# Side-chain substitutions in an antibody Fv against a four-helix bundle

The surface covered by the binder was a largely helical face of a four-helix bundle protein from Candidatus Woesebacteria. Along it, leucine, isoleucine, methionine and alanine side chains lay among charged and polar groups.

Target sequence: MSSSFGGIPRSLERGGCHKITKKFPKDELYGVISQLRRASSSVPANIVEGFYRHSTKELINFLFNARGSTGEVIYFLLLSKDLGYIDQERYIKMREKCELLAMSINALINSLNKK

Starting Fv: VH: DVQLQESGPSLVKPSQTLSLTCSVTGDSSTGLYPSWIRKFPGNRLEYMGYVLDNGFTDYNPSLKSRISITRDTSKNQYYLDLNSVTTEDTATYYCANYIEPYWGQGTLVTVSA VL: DIVLTQSPATLSVTPGNSVSLSCRASQSVGMNLHWYQQKSHESPRLLIKYATDRASGIPSRFRGRGRGTRFRLSINSVETEDFGMYFCQQSTFGQFTFGGGTKLEIK

A model of the two together, with the target as the first chain:
Amino acid sequence: MSSSFGGIPRSLERGGCHKITKKFPKDELYGVISQLRRASSSVPANIVEGFYRHSTKELINFLFNARGSTGEVIYFLLLSKDLGYIDQERYIKMREKCELLAMSINALINSLNKK
Amino acid sequence: DVQLQESGPSLVKPSQTLSLTCSVTGDSSTGLYPSWIRKFPGNRLEYMGYVLDNGFTDYNPSLKSRISITRDTSKNQYYLDLNSVTTEDTATYYCANYIEPYWGQGTLVTVSA
Amino acid sequence: DIVLTQSPATLSVTPGNSVSLSCRASQSVGMNLHWYQQKSHESPRLLIKYATDRASGIPSRFRGRGRGTRFRLSINSVETEDFGMYFCQQSTFGQFTFGGGTKLEIK
């Protein structure tokens, strides 16, 4: 079920946000590092939680939460770029992944609402 | 690189269903999110919707009751059906990939009695 | 819905001069604003993605700037091949809308 998005949520968390924050300054450990890692892990967590729920209504609510967390990832990626922790090329690449994930979550919500 | 090409009828009568095919060839580094966009005679562009590899769709709310976008993965083809057309649906129809340089050449569809 | 308002509707320029095109969003789109060019009888061509990042193969005379609700596309030293329609497009969270366009024409 979590793989229905092509593994993008886990890739964003493990292969993206966790990896890039390893090189951030240590004084960001409880700042930008913590926030970016929390936001990126919340995306797949909400998707998985939604699929374990009883009703379509509950699933949709968790998908809204996952979409919100995707927006938080985008914000902290932009902040990381503005502070010089990642370059423009990396920011654009990771942001594109986030935008495509948001499209996929939105399409699932709309598909579920057609019933 | 990816190439997209629209095909289908150029003339459709009012109240009928407009049906178009998007044929896709080549590879994309970011994946494929084929979408349909149309351009009206007044140069206004309208995003119609898309379909994902898993069959999920998202449609422009203004078209929601009339539009269907589907796919055939074995043929690498994507389809647009727009029901109950009127002359206001006359437009050039494009298939494109999300925020990428990959747009089809477009096909003009005229809705006329 | 997020409405994009482009101005001016038409912009007349002598080749060699520079221009700036405006796109205003009814609410913040962050940097989820993209610019397309469409010449007569051609498909739209992506110029700028995410407000500032030129697409592959786009000449450096095209520059995008802005964030939030106000965006501009600048074309330094307009060339004859630049005449046509210019559209902004936003992609915030599954809402994809286009501006009404700016026609760039020879003076």

All structures and effects described here were predicted rather than measured, and real binding may differ. Binder residues carry the prefix VH or VL and are numbered sequentially along each chain; residues without a prefix belong to the target. Each variant was built on, and compared with, the best design so far, termed the template.

## 1. M to D at VL position 31

VL M31 only grazed target L78 and R95. With aspartate in its place, predicted affinity was greatly improved, and the variant became the template. VL D31 formed a salt bridge with R95 and both packed against and hydrogen-bonded to Y91. A carboxylate probably suited these polar partners better than a loosely placed methionine.

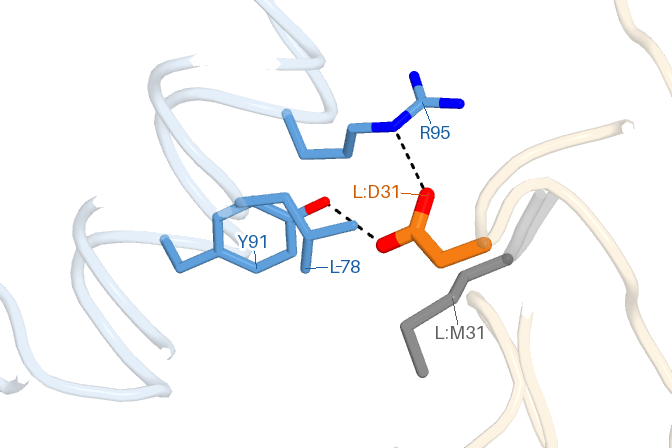
M to D at VL position 31, with the old side chain in gray, the new one in orange and target L78, Y91 and R95 in blue. In every panel, a dashed line is a polar contact in that particular model; the discussion ignores those that don't recur across predictions.

## 2. Y to I at VH position 98 and Y to R at VL position 50

VH Y98 hydrogen-bonded to E99 and lay against E99 and M103, while VL Y50 covered I92, R95 and E96. The paired substitutions sent predicted affinity sharply down, and the template was retained. VH I98 made no stable contact, and VL R50, though still touching I92 and R95, brought its positive charge close to that of R95. Lost aromatic packing and repulsion may both have contributed, but their effects were not separated.

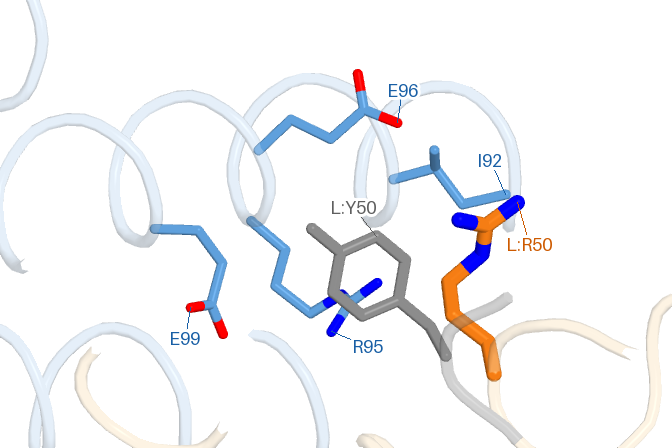
Y to R at VL position 50, beside target I92, R95, E96 and E99.

## 3. Y to H at VH position 33

VH Y33 rested on L100 and M103. Histidine gave essentially no change in predicted binding and was not adopted. The smaller ring reached L100 alone, suggesting that contact with M103 from this position was dispensable.

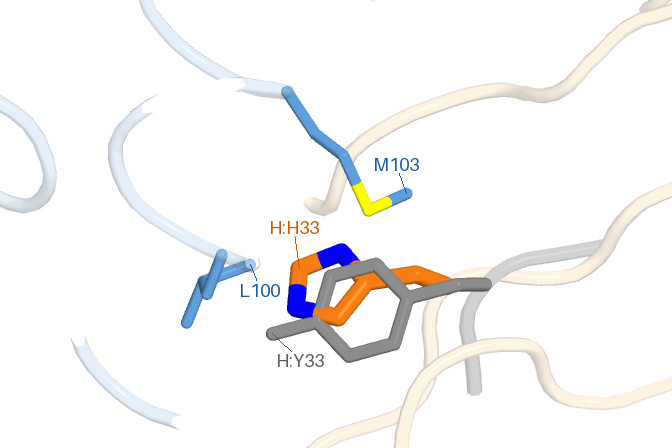
Y to H at VH position 33, with target L100 and M103.

## 4. Y to P at VH position 50 and D to N at VL position 31

VH Y50 packed against M103 and hydrogen-bonded to its backbone, while VL D31 engaged Y91 and R95. Together the substitutions lowered predicted affinity, and neither was kept. The binder shifted on the target, VH P50 made no lasting contact, and VL N31 offered R95 a hydrogen bond instead of a salt bridge. Either loss could have been responsible.

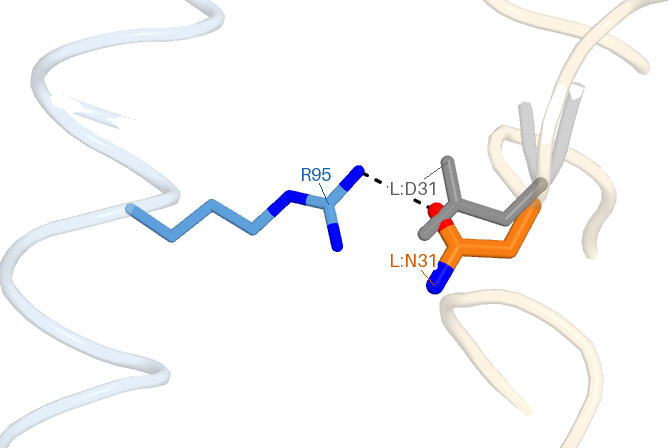
D to N at VL position 31 near target R95, with the old binder superimposed on the new pose.

## 5. D to Y at VL position 53

VL D53 lay against I92. With tyrosine, modelled affinity was improved, and the substitution entered the template. VL Y53 contacted both Q88 and I92, and elsewhere VH Y33 gained a hydrogen bond to the L100 backbone. The broad ring probably covered this patch of helix better than a short, charged side chain.

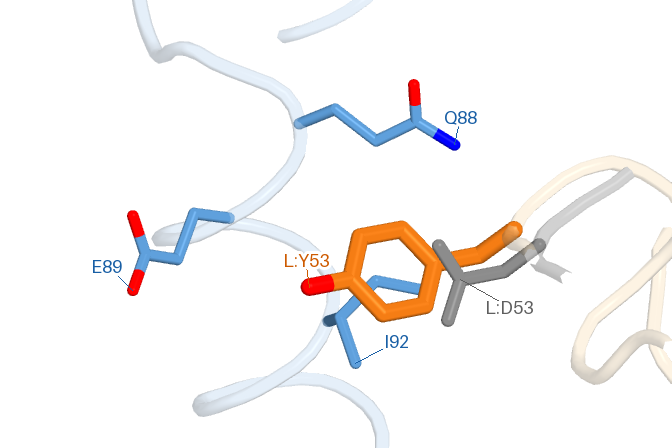
D to Y at VL position 53, with target Q88, E89 and I92.

## 6. T to S at VH position 57

VH T57 made only glancing contact with A107, N110 and K114. Predicted affinity stayed flat with serine, and the template stood. The VH S57 backbone hydrogen-bonded to N110 while VH D58 lost its own bond to that residue, so gains and losses may have cancelled.

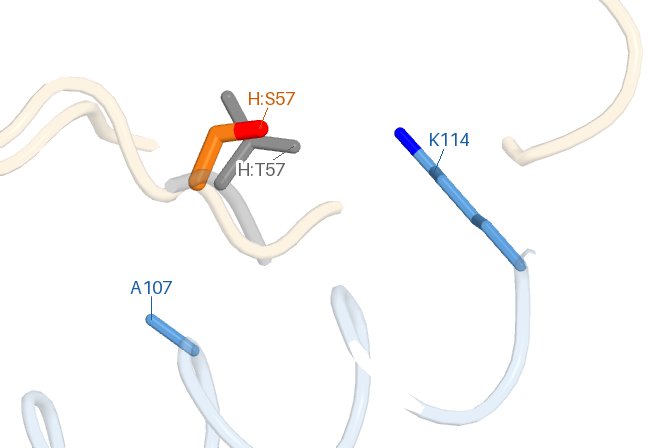
T to S at VH position 57, near target A107 and K114.

## 7. Y to F at VH position 50

VH Y50 still met M103 through packing and a hydrogen bond to the target backbone. Phenylalanine made a worse binder in the prediction and was set aside. Its ring contacted M103 and A107, but the hydrogen bond was gone. Since the two side chains differ only by a hydroxyl, that bond probably mattered, consistent with the earlier proline variant.

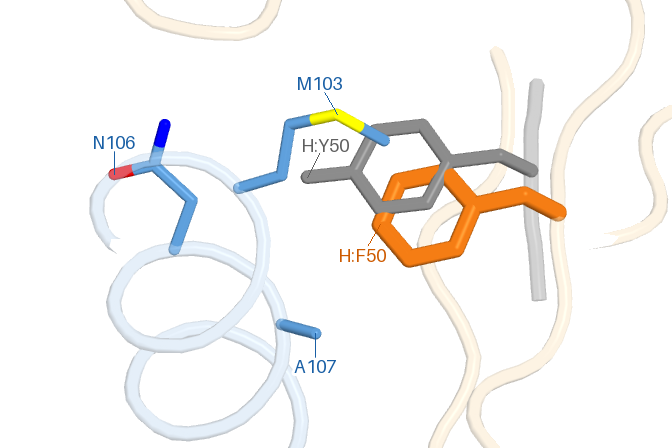
Y to F at VH position 50, with target M103, N106 and A107.

## 8. T to A at VH position 57

VH T57 again began at the fringe of A107, N110 and K114. Alanine left expected affinity about the same and was not carried forward. As with serine, the backbone bonded to N110 in place of VH D58, suggesting that the threonine side chain contributed little.

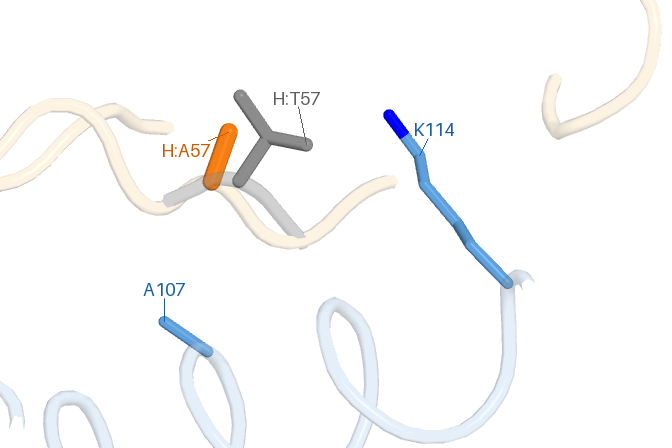
T to A at VH position 57, near target A107 and K114.

## 9. F to A at VH position 56

VH F56 spanned A107, L108 and S111. On truncation to alanine, computed affinity was essentially unaltered, and the template was kept. VH A56 touched only A107, so the ring's additional packing apparently added little.

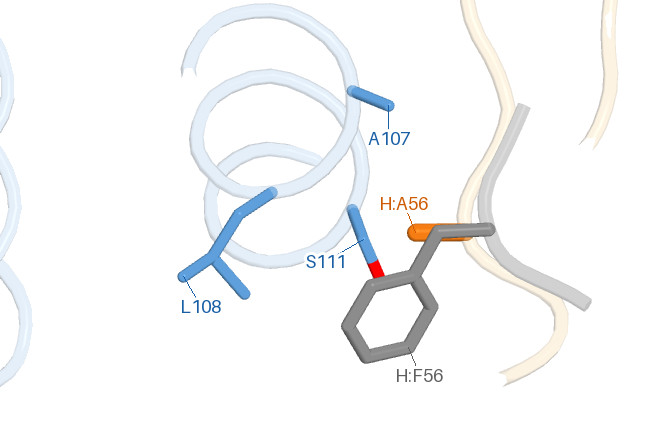
F to A at VH position 56, with target A107, L108 and S111.

## 10. N to R at VH position 54 and N to S at VL position 32

VH N54 had no persistent target contact in the template, whereas VL N32 hydrogen-bonded to E99. Predicted affinity went up, and both substitutions were carried forward. VL S32 bonded to R95 instead, while VH R54 found no stable partner. The serine made the visible change, but arginine might have acted through longer-range electrostatics, and neither could be credited alone.

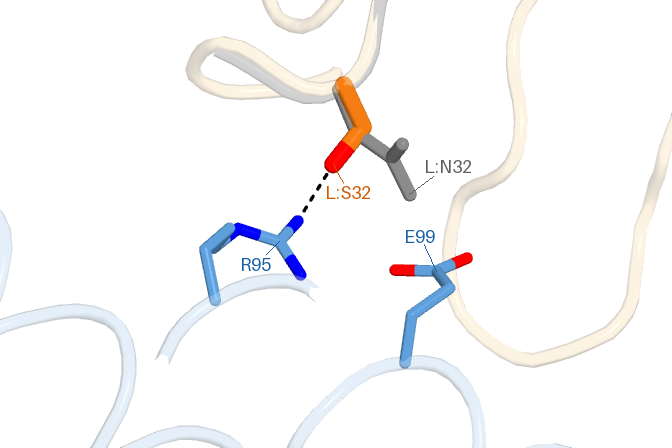
N to S at VL position 32, with target R95 and E99.

## 11. L to D at VH position 52

VH L52 sat against S104 and A107. Aspartate brought no appreciable change in modelled binding and was not retained. It scarcely reached either residue, but VH R54 now contacted F5 and hydrogen-bonded to the S104 backbone, perhaps compensating for the lost packing.

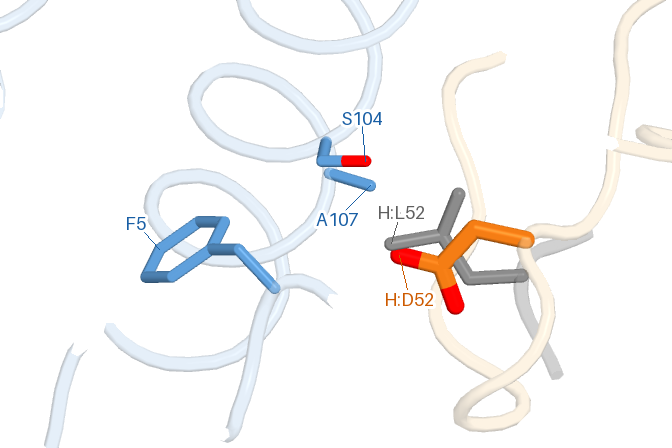
L to D at VH position 52, with target F5, S104 and A107.

## 12. L to N at VH position 32

VH L32 did not consistently touch the target. Asparagine kept predicted affinity about where it was, and the template remained. VH N32 likewise lacked a partner, which probably explained the indifference.

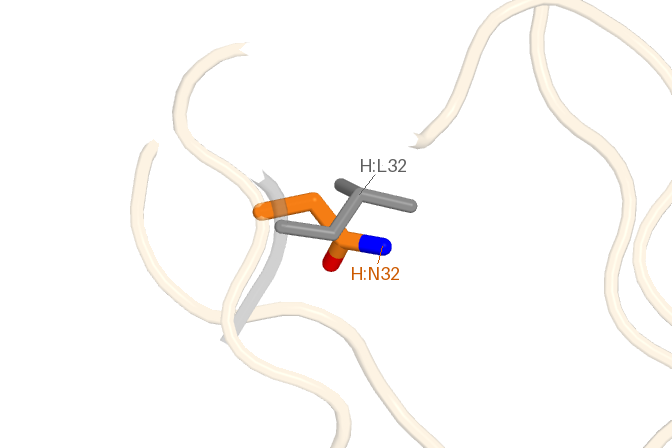
L to N at VH position 32, with no target residue near enough to be shown.

## 13. D to Y at VH position 58 and D to E at VL position 31

VH D58 touched A107 and hydrogen-bonded to N110, while VL D31 bonded to Y91 and paired with R95. Predicted affinity was compromised, and the variant was dropped. VH Y58 lay against N106 and A107 without the bond to N110. The longer VL E31 kept the bond to Y91 and reached L78, but formed its salt bridge with K81 instead of R95. Either exchange of partners might have carried the cost.

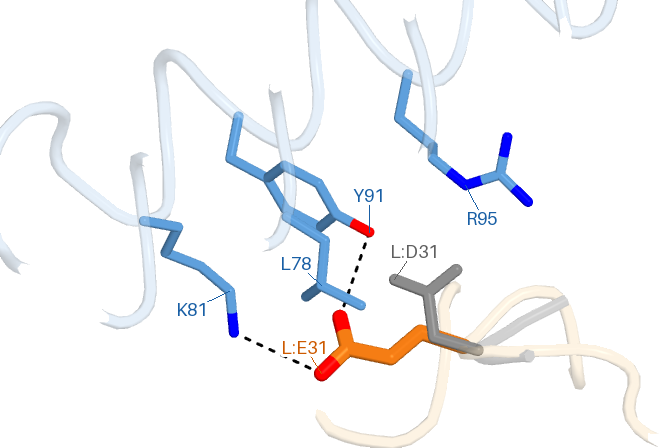
D to E at VL position 31, with target L78, K81, Y91 and R95.

## 14. T to S at VL position 52

VL T52 merely brushed Q88. With serine, computed affinity remained level, and the template was unchanged. VL S52 gained a hydrogen bond to Q88, which may have been worth little more than the bonds to water it would replace.

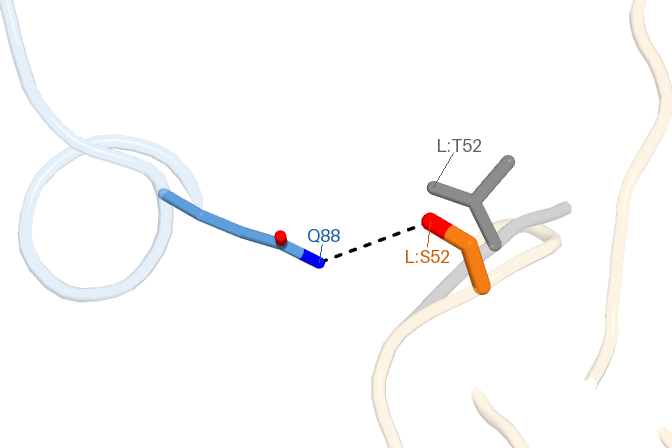
T to S at VL position 52, beside target Q88.

## 15. Y to L at VL position 53

VL Y53 lay across Q88 and I92. Leucine was predicted to give a far worse binder, and tyrosine was retained. VL L53 touched only I92, as the original aspartate had, suggesting that the reach of the ring mattered more than hydrophobicity alone. The contacts did not fully explain the size of the loss.

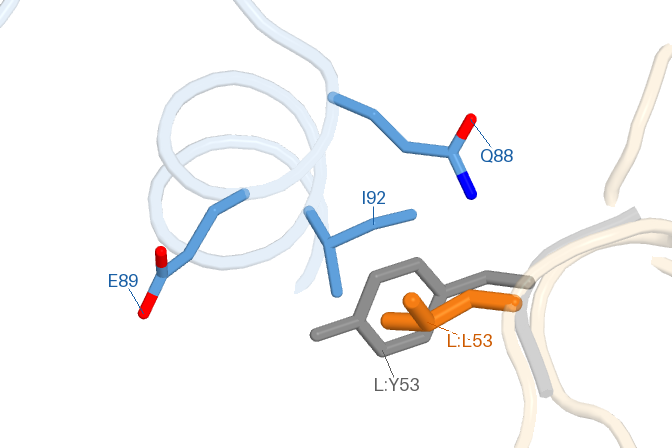
Y to L at VL position 53, with target Q88, E89 and I92.

## The final design and the preferences of the target

The best design was variant 10, predicted to bind far better than the starting Fv. It combined M to D at position 31, N to S at position 32 and D to Y at position 53 in VL with N to R at position 54 in VH.

Final Fv: VH: DVQLQESGPSLVKPSQTLSLTCSVTGDSSTGLYPSWIRKFPGNRLEYMGYVLDRGFTDYNPSLKSRISITRDTSKNQYYLDLNSVTTEDTATYYCANYIEPYWGQGTLVTVSA VL: DIVLTQSPATLSVTPGNSVSLSCRASQSVGDSLHWYQQKSHESPRLLIKYATYRASGIPSRFRGRGRGTRFRLSINSVETEDFGMYFCQQSTFGQFTFGGGTKLEIK

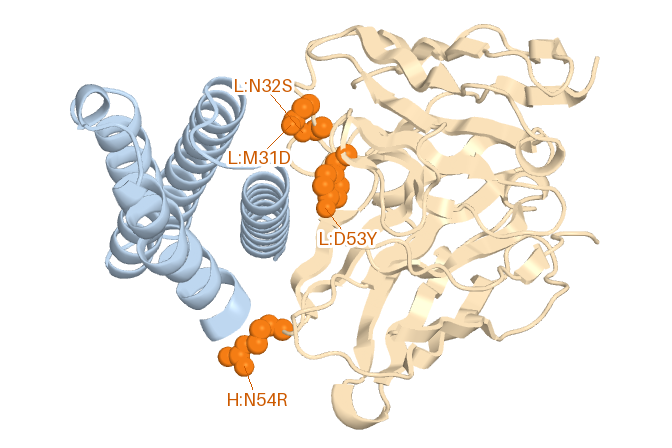
The final complex, with the target in pale blue, the binder in pale orange and side chains that differ from the start as orange spheres.

The predictions favored a short acidic side chain at VL 31, facing target Y91 and R95, a tyrosine at VL 53 across Q88 and I92, and a tyrosine at VH 50 whose hydroxyl could reach the M103 backbone. Paired substitutions gave less certain support to VL S32 with VH R54, and to keeping VH Y98, VL Y50 and VH D58. The substitutions tested at VH 32, 33, 52, 56 and 57 and at VL 52 made little difference.

The clearest changes to avoid, by these predictions, were leucine at VL 53 and removal of the hydroxyl at VH 50. Variants that placed a positive charge beside target R95, or gave up its salt bridge with VL 31, also fared worse, although each carried a second substitution.